# A nanobody against a Bacillus DUF1433 protein

The target, a DUF1433 domain-containing protein from the Bacillus cereus group: MTIIIIFFIGWCKNENNKEEEIINKAKEETIQYFKKTEGIDVTITDHEFGPKDFQTISISGYVTNDKTKEFTASVQYANNYHIGSISTTKNLELKN

The starting nanobody, numbered sequentially along its chain: QVQLQESGGGLVQAGGSLRLSCAASGRISDNHEMAWFRQTPGKEREFVAAIEWSNGSILYADSVKGRLTISRGNAKNTVSLQMNVLKPDDTAVYYCAALALTVYRAKYYWGQGTQVTVSS

This is the structural model for those sequences.
Amino acid sequence: MTIIIIFFIGWCKNENNKEEEIINKAKEETIQYFKKTEGIDVTITDHEFGPKDFQTISISGYVTNDKTKEFTASVQYANNYHIGSISTTKNLELKN
Amino acid sequence: QVQLQESGGGLVQAGGSLRLSCAASGRISDNHEMAWFRQTPGKEREFVAAIEWSNGSILYADSVKGRLTISRGNAKNTVSLQMNVLKPDDTAVYYCAALALTVYRAKYYWGQGTQVTVSS
């Protein structure tokens, strides 16, 4: 019975690890986008999966050392983690 | 509040062309994407193409590159899908989609779909 219990625990961890991998990679791509494109260091605070068919995750955060400058980015995790769009507070203006 | 309406679907012979259009009505945010998905019976919706409105970035599914082209339409908040060299495998219901993003939430919208049928 112990082997069966270990197998079920392994299955549950594999499902969580897959979602966690998507989250971590989307966060990483968002950080790299802001650094490469805007020259801005950001801190990630939250994530939210969209409906399954959209295959999109939103990533939220703020400019490091200025929590009043907030953003949310859409990340198409099934399309090479492409950054789709970004919304910001008015005090955070992006070059692009 | 946002409604999407597709048009331009129909019956066409293989090798032919169709142009789909989708218009968004109501207030949509400046930071939005419009996209096309398609669905055949018994399968999940499949991504086809998307355009990010503010900067014009375009993304295609690998299966449609070179044959289908997404572009902004002539009217505000309108997208088109030019479909060339159509194959029977392109037969599907084509759905317009939009993602409107604010700092605090994402809103997702679907159109009702337009049928494209490609006969051999």
């Amino acid at each position: 019975m112990t082997i069966i219990i270990i197998f079920f625990i392994g299955w549950c961890k594999n499902e969580n690890n897959k979602e966690e991998e998507i989250i971590n990679k989307a966060k990483e791509e968002t950080i790299q986008y802001f650094k490469k494109t805007e020259g801005i260091d950001v801190t990630i605070t939250d994530h939210e999966f969209g409906p399954k068919d959209f295959q999109t995750i939103s990533i939220s955060g703020y400019v490091t050392n200025d929590k009043t400058k907030e953003f949310t980015a859409s990340v198409q995790y099934a399309n090479n983690y492409h950054i789709g769009s970004i919304s910001t507070t008015k005090n955070l203006e992006l070059k692009n | 509040q946002v409604q999407l309406q597709e048009s331009g679907g129909g019956l066409v012979q293989a090798g032919g062309s169709l142009r789909l259009s989708c218009a968004a009505s109501g207030r949509i945010s400046d930071n939005h994407e419009m996209a096309w998905f398609r669905q055949t019976p018994g399968k999940e919706r499949e991504f086809v193409a998307a355009i990010e409105w503010s900067n014009g970035s375009i993304l295609y599914a690998d299966s449609v590159k070179g044959r289908l082209t997404i572009s902004r339409g002539n009217a505000k908040n309108t997208v088109s899908l030019q479909m060339n060299v159509l194959k029977p495998d392109d037969t599907a219901v084509y759905y317009c989609a939009a993602l409107a993003l604010t700092v605090y939430r994402a809103k997702y919208y679907w159109g009702q779909g337009t049928q494209v049928t490609v006969s051999s």

The site spans a helical turn (K52 to F54), strands bearing E70 to Q76 and G84 to T88, and neighboring loops. Below, residues are the binder's unless marked as the target's. Every structure and effect here is predicted; none comes from measurement.

Each round edits the working design, initially the starting nanobody, and is compared with it.

## CDR3 and the target's helical turn

Round 1 changes A to F at position 97 and Y to I at position 108, both in CDR3. Predicted binding is greatly reduced. Y108 lies against target G50, P51 and F54, whereas I108 reaches only P51. F97 adds target P51 to alanine's contact with F54, but the pose shifts and E33 loses its hydrogen bond to target Q76. A branched side chain may be a poor substitute for a flat ring here.

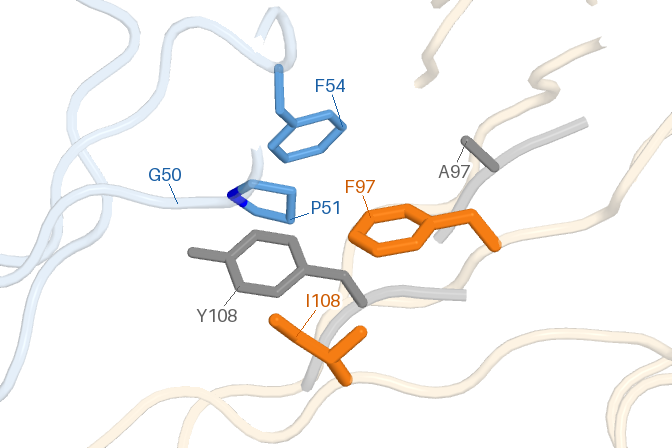
Positions 97 (A to F) and 108 (Y to I) near target G50, P51 and F54, with old side chains gray, new ones orange and the target blue. The close-ups each come from a single predicted structure, whose polar contacts are dashed; only those that persist from model to model count as bonds in the text.

Round 2 combines E to S at position 52, L to Y at 101, Y to E at 104 and Y to K at 108. The calculation strongly disfavors it and finds no reliable pose. The edits disturb L101's packing on the target strands and put a negative charge where Y104 hydrogen-bonds to acidic target E70, but no single cause can be identified.

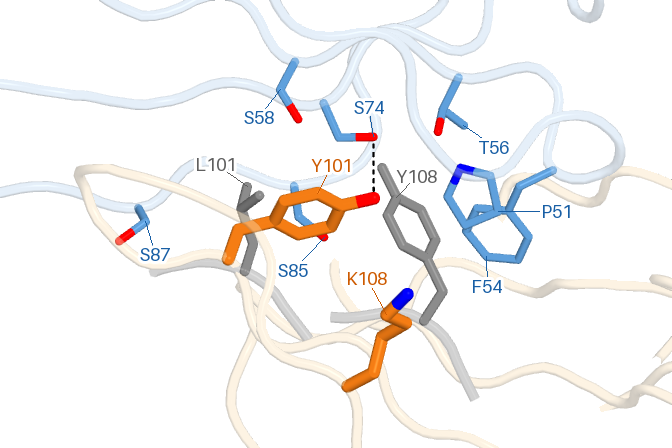
Positions 101 (L to Y) and 108 (Y to K) with target P51, F54, S85 and S87.

Round 3 makes Y to R at position 104 and Y to T at 108, and is predicted to bind far worse. Its placement is uncertain. Arginine could in principle pair with target E70, but threonine offers little surface to replace the ring at 108.

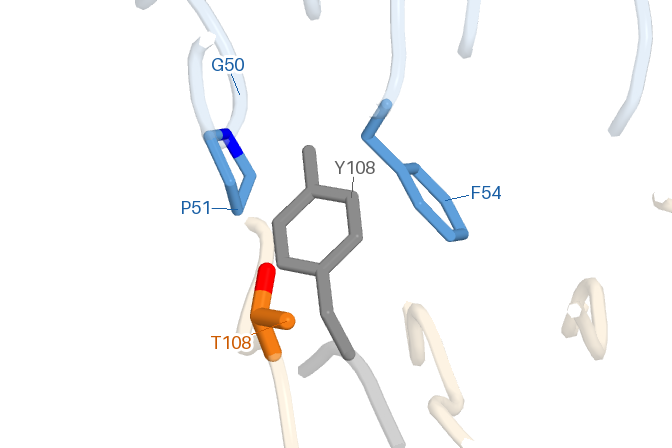
Y to T at position 108, beside target G50, P51 and F54.

## The CDR loops along the strands

Round 4 introduces S to D at position 57 in CDR2 and T to E at 102 in CDR3. It is inferior by the score. D57 only brushes target H82, and E102, like threonine, grazes target T72 and S87. Elsewhere contacts are traded: L59 leaves target H82, for example, while L99 gains target F54. The edited residues' own contacts do not explain the loss.

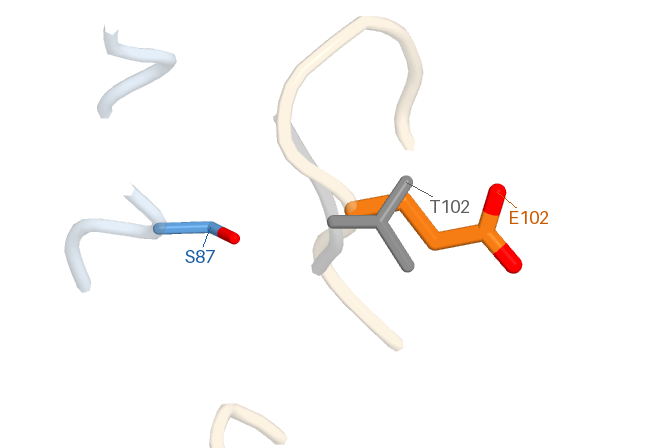
T to E at position 102, near target S87.

With E to L at position 33 in CDR1 and A to F at 97, round 5 reduces predicted binding. E33 hydrogen-bonds to target Q76 and the S85 backbone. Leucine's side chain can do neither and rests on target F54 instead, as does F97. The lost polar contacts are a plausible cost.

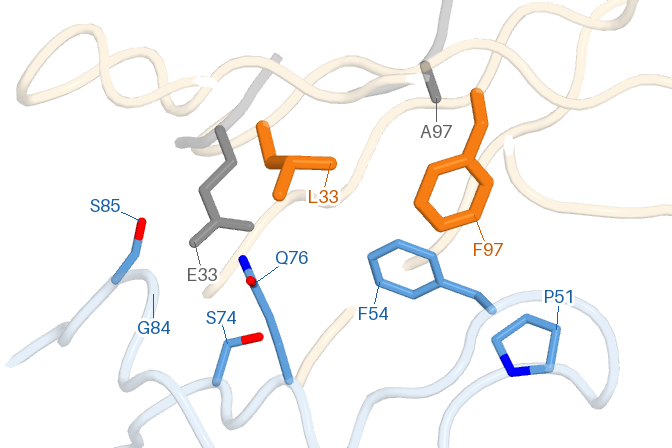
Positions 33 (E to L) and 97 (A to F) with target F54, Q76 and S85.

Round 6 tries V to R at position 103 and Y to R at 104. The variant is far inferior by the score, with no dependable pose. V103 nestles among target E70, F71, S87, T88 and T89, and its backbone hydrogen-bonds to target T72 and S87. A long, charged side chain may not fit so close to the strands.

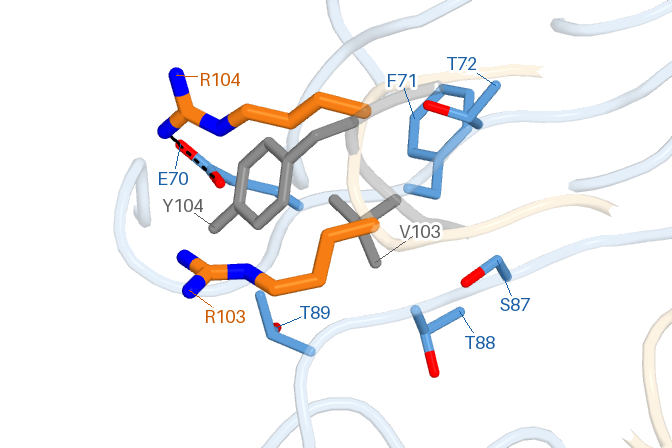
Positions 103 (V to R) and 104 (Y to R) with target E70, F71 and S87.

Round 7 pairs V to Y at position 103 with Y to L at 108. Predicted binding is sharply reduced, and the complex cannot be modelled with confidence. Tyrosine may crowd valine's niche, while leucine keeps hydrophobicity at 108 but gives up the aromatic face.

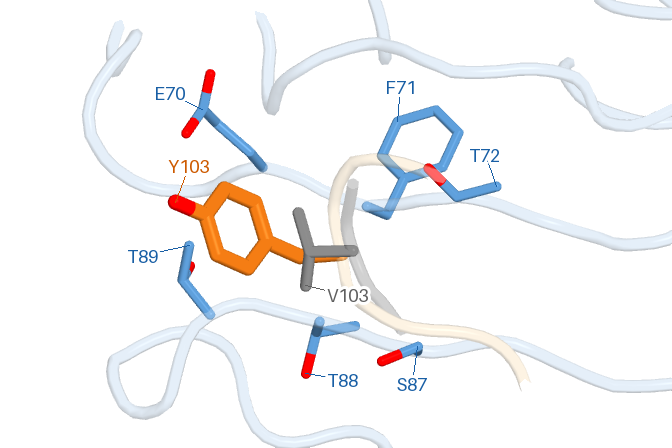
V to Y at position 103, among target E70, F71, S87 and T88.

In round 8, L to G at position 99 and Y to R at 108 are heavily disfavored by the calculation. No trustworthy pose emerges. L99 only skims target F54, T56 and S74, but glycine could loosen CDR3, and arginine brings charge to a largely nonpolar patch.

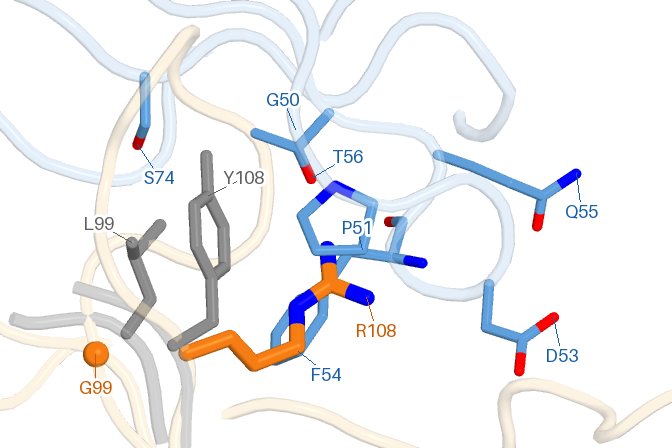
Positions 99 (L to G) and 108 (Y to R), overlaid on the earlier pose near target P51, F54 and T56.

Round 9 changes Y to G at position 104 and R to K at 105. Predicted binding is improved, and this becomes the working design. Y104's hydrogen bond to target E70 disappears, and the backbone bond to target T72 passes from V103 to G104. Neither residue at 105 makes steady contact. Glycine may let the loop settle against the strand, though the two edits are not tested apart.

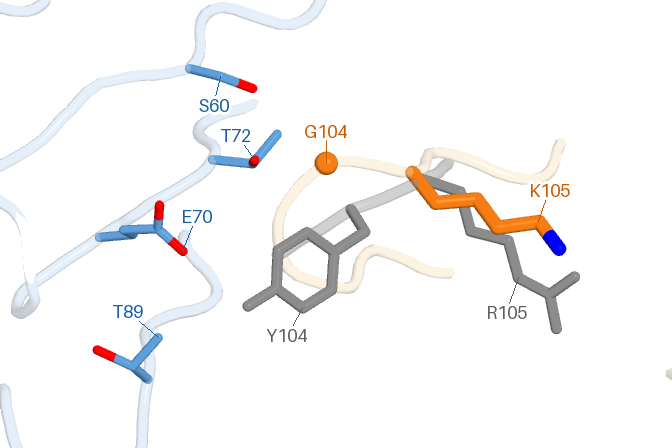
Positions 104 (Y to G) and 105 (R to K) near target E70 and T72.

## Position 59 and the CDR3 contacts

Round 10, with L to K at position 59 and V to K at 103, is predicted to bind much worse. The calculation cannot settle on a placement. L59 in CDR2 leans on target H82 and V103 on the strands, so two nonpolar contacts become charges that may be costly to bury.

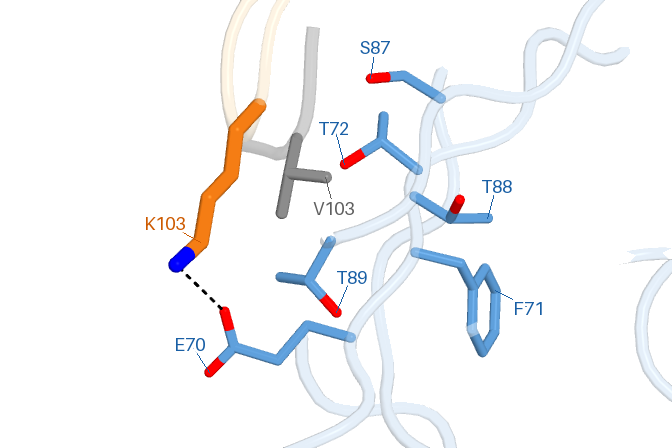
V to K at position 103, among target E70, F71, S87 and T88.

Round 11 takes L to Y at position 59 and Y to M at 108. By the score it is greatly inferior, and its pose is unresolved. In the working design Y108 also covers target T56. Flexible methionine may fill that patch poorly, or tyrosine may crowd target H82.

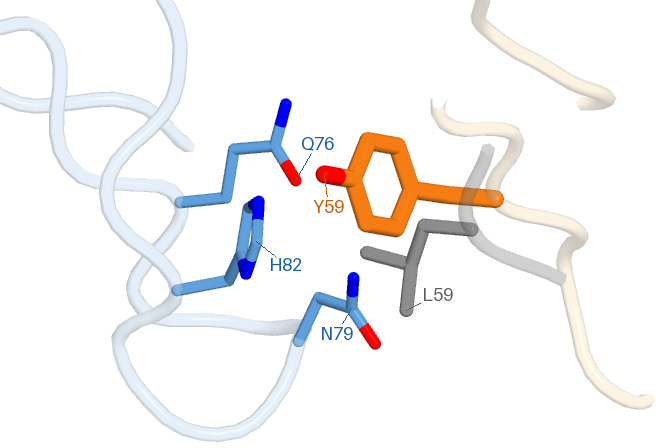
L to Y at position 59, near target Q76, N79 and H82.

## The polar face around target S85

Round 12 makes E to D at position 33 and G to L at 104. Predicted binding is essentially unchanged, and the edits are not kept. The shorter D33 hydrogen-bonds to target S85 instead of Q76, while E52 picks up bonds to target Q76 and H82. L104 loses the bond to target T72. Gains and losses may roughly cancel.

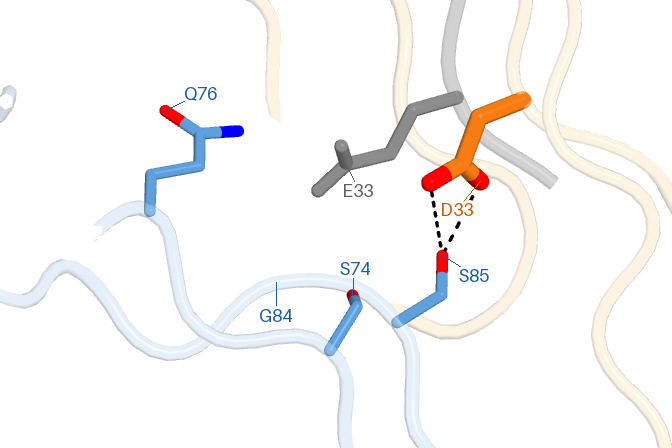
E to D at position 33, with target Q76, G84 and S85.

Round 13 combines L to S at position 59, L to H at 101, T to Q at 102 and G to L at 104. It is predicted to bind worse. S59 hydrogen-bonds to target Q76 and H101 to target S85 and S87, while Q102 has no steady partner. However, L101's packing on target T72, A73 and I86 is gone, and L104 takes over V103's contacts with target E70, F71 and T88. New hydrogen bonds apparently do not repay the disturbed packing.

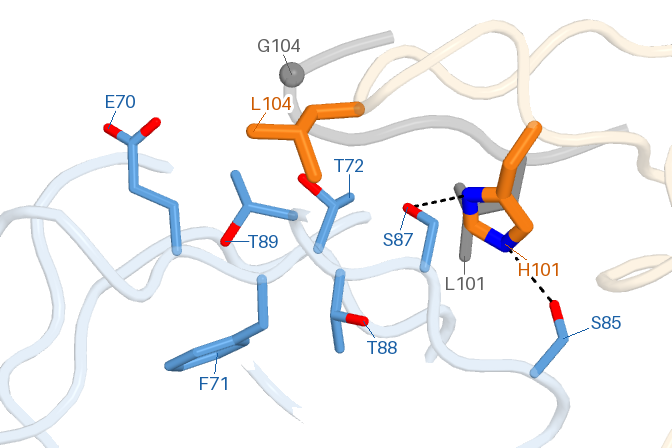
Positions 101 (L to H) and 104 (G to L) with target F71, T72, S85 and S87.

Round 14 edits CDR2, with E to N at position 52 and N to S at 55. The calculation favors it, making it the working design. E52 rests on target S85, whereas N52 only lightly meets target G84 and S85. Position 55 makes no steady contact, and E33 loses its bond to target Q76. These contacts do not explain the gain, though removing a charge at the interface may help.

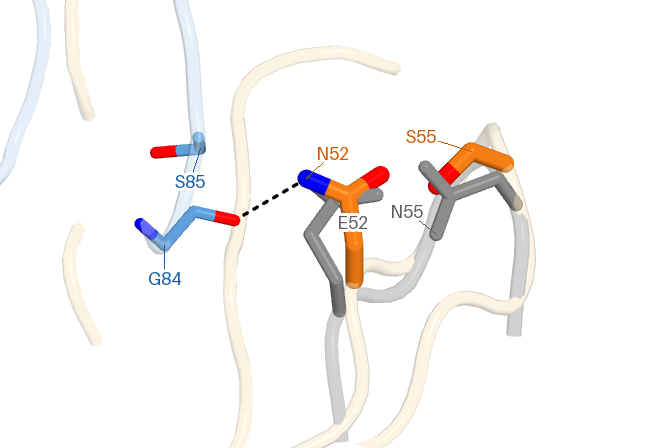
Positions 52 (E to N) and 55 (N to S) near target G84 and S85.

Round 15 brings H to G at position 32, S to N at 57, A to D at 100 and T to E at 102. It is superior by the score, and all four edits enter the working design. None makes more than a glancing contact, but N31 gains a backbone hydrogen bond to target S85 and packs against target I86 and S87. Glycine next door may let CDR1 approach more closely. E102 also appears in the disfavored round 4, so its contribution is unclear.

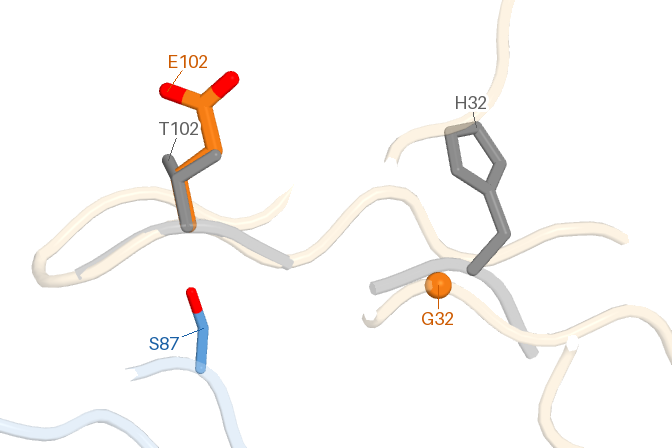
Positions 32 (H to G) and 102 (T to E) near target S87.

## CDR1 together with CDR3

Round 16 tests E to D at position 33 and Y to T at 108. Predicted binding is severely reduced, with no credible pose. E33 now hydrogen-bonds to target S85, as D33 does in round 12. Since aspartate is tolerated in that earlier setting, losing Y108's cover of target G50, P51, F54 and T56 is the likelier cause.

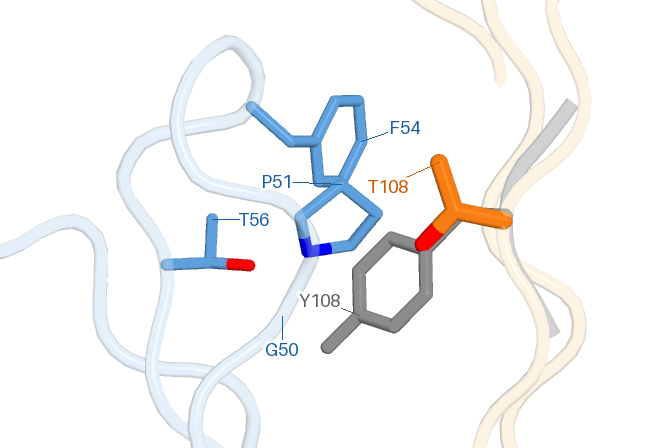
Y to T at position 108, with target G50, P51, F54 and T56.

Round 17 makes G to P at position 32, V to T at 103, G to Y at 104 and Y to H at 108. The calculation strongly disfavors it and leaves the pose in doubt. Both glycines lose their backbone freedom, threonine adds a hydroxyl to valine's niche, and histidine is a smaller, more polar ring than tyrosine. Any of these could contribute.

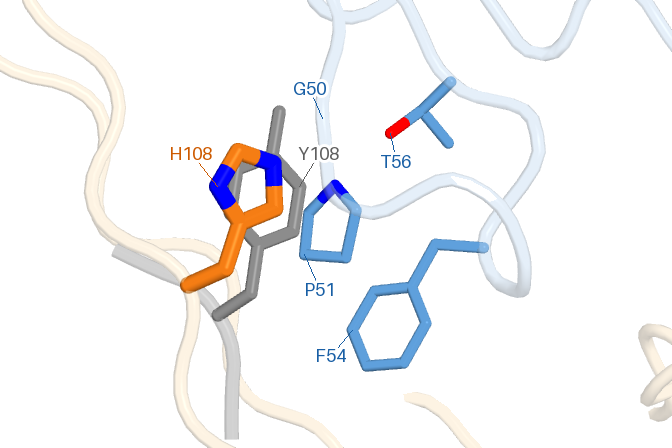
Y to H at position 108, with target G50, P51, F54 and T56.

## What the target asks of a binder

The best design overall comes from round 15 and carries the edits of rounds 9, 14 and 15. It is predicted to bind far better than the start, with a confidently modelled interface.

Its sequence: QVQLQESGGGLVQAGGSLRLSCAASGRISDNGEMAWFRQTPGKEREFVAAINWSSGNILYADSVKGRLTISRGNAKNTVSLQMNVLKPDDTAVYYCAALDLEVGKAKYYWGQGTQVTVSS

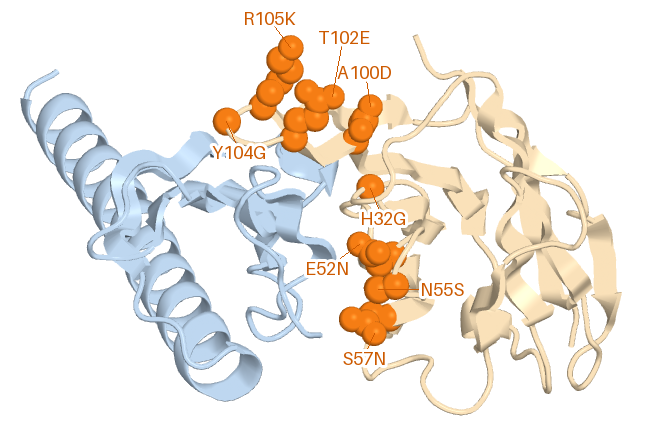
The final complex, with the target pale blue, the binder pale orange and side chains that differ from the start as orange spheres.

The predictions favor nonpolar cover around target F54, supplied by F37, A97, L99, Y108 and W110. Along the strands they favor leucine at 101 and compact valine at 103. Every variant replacing Y108 or V103 is predicted to bind much worse, although each carries other edits too.

Around these anchors, the favored designs use backbone hydrogen bonds, from N31, L101 and G104 to target S85, S87 and T72 respectively. Glycines at 32 and 104 may ease that fit. Target S85 also takes hydrogen bonds from acidic E33 and neutral N52, while nonpolar L59 rests on target H82.

The calculations argue against giving up tyrosine at 108, adding bulk or charge at 103, enlarging A97, making 33 nonpolar, or trading L101's packing for polar contacts. The predicted gains come from editing around the main packing residues while leaving them intact.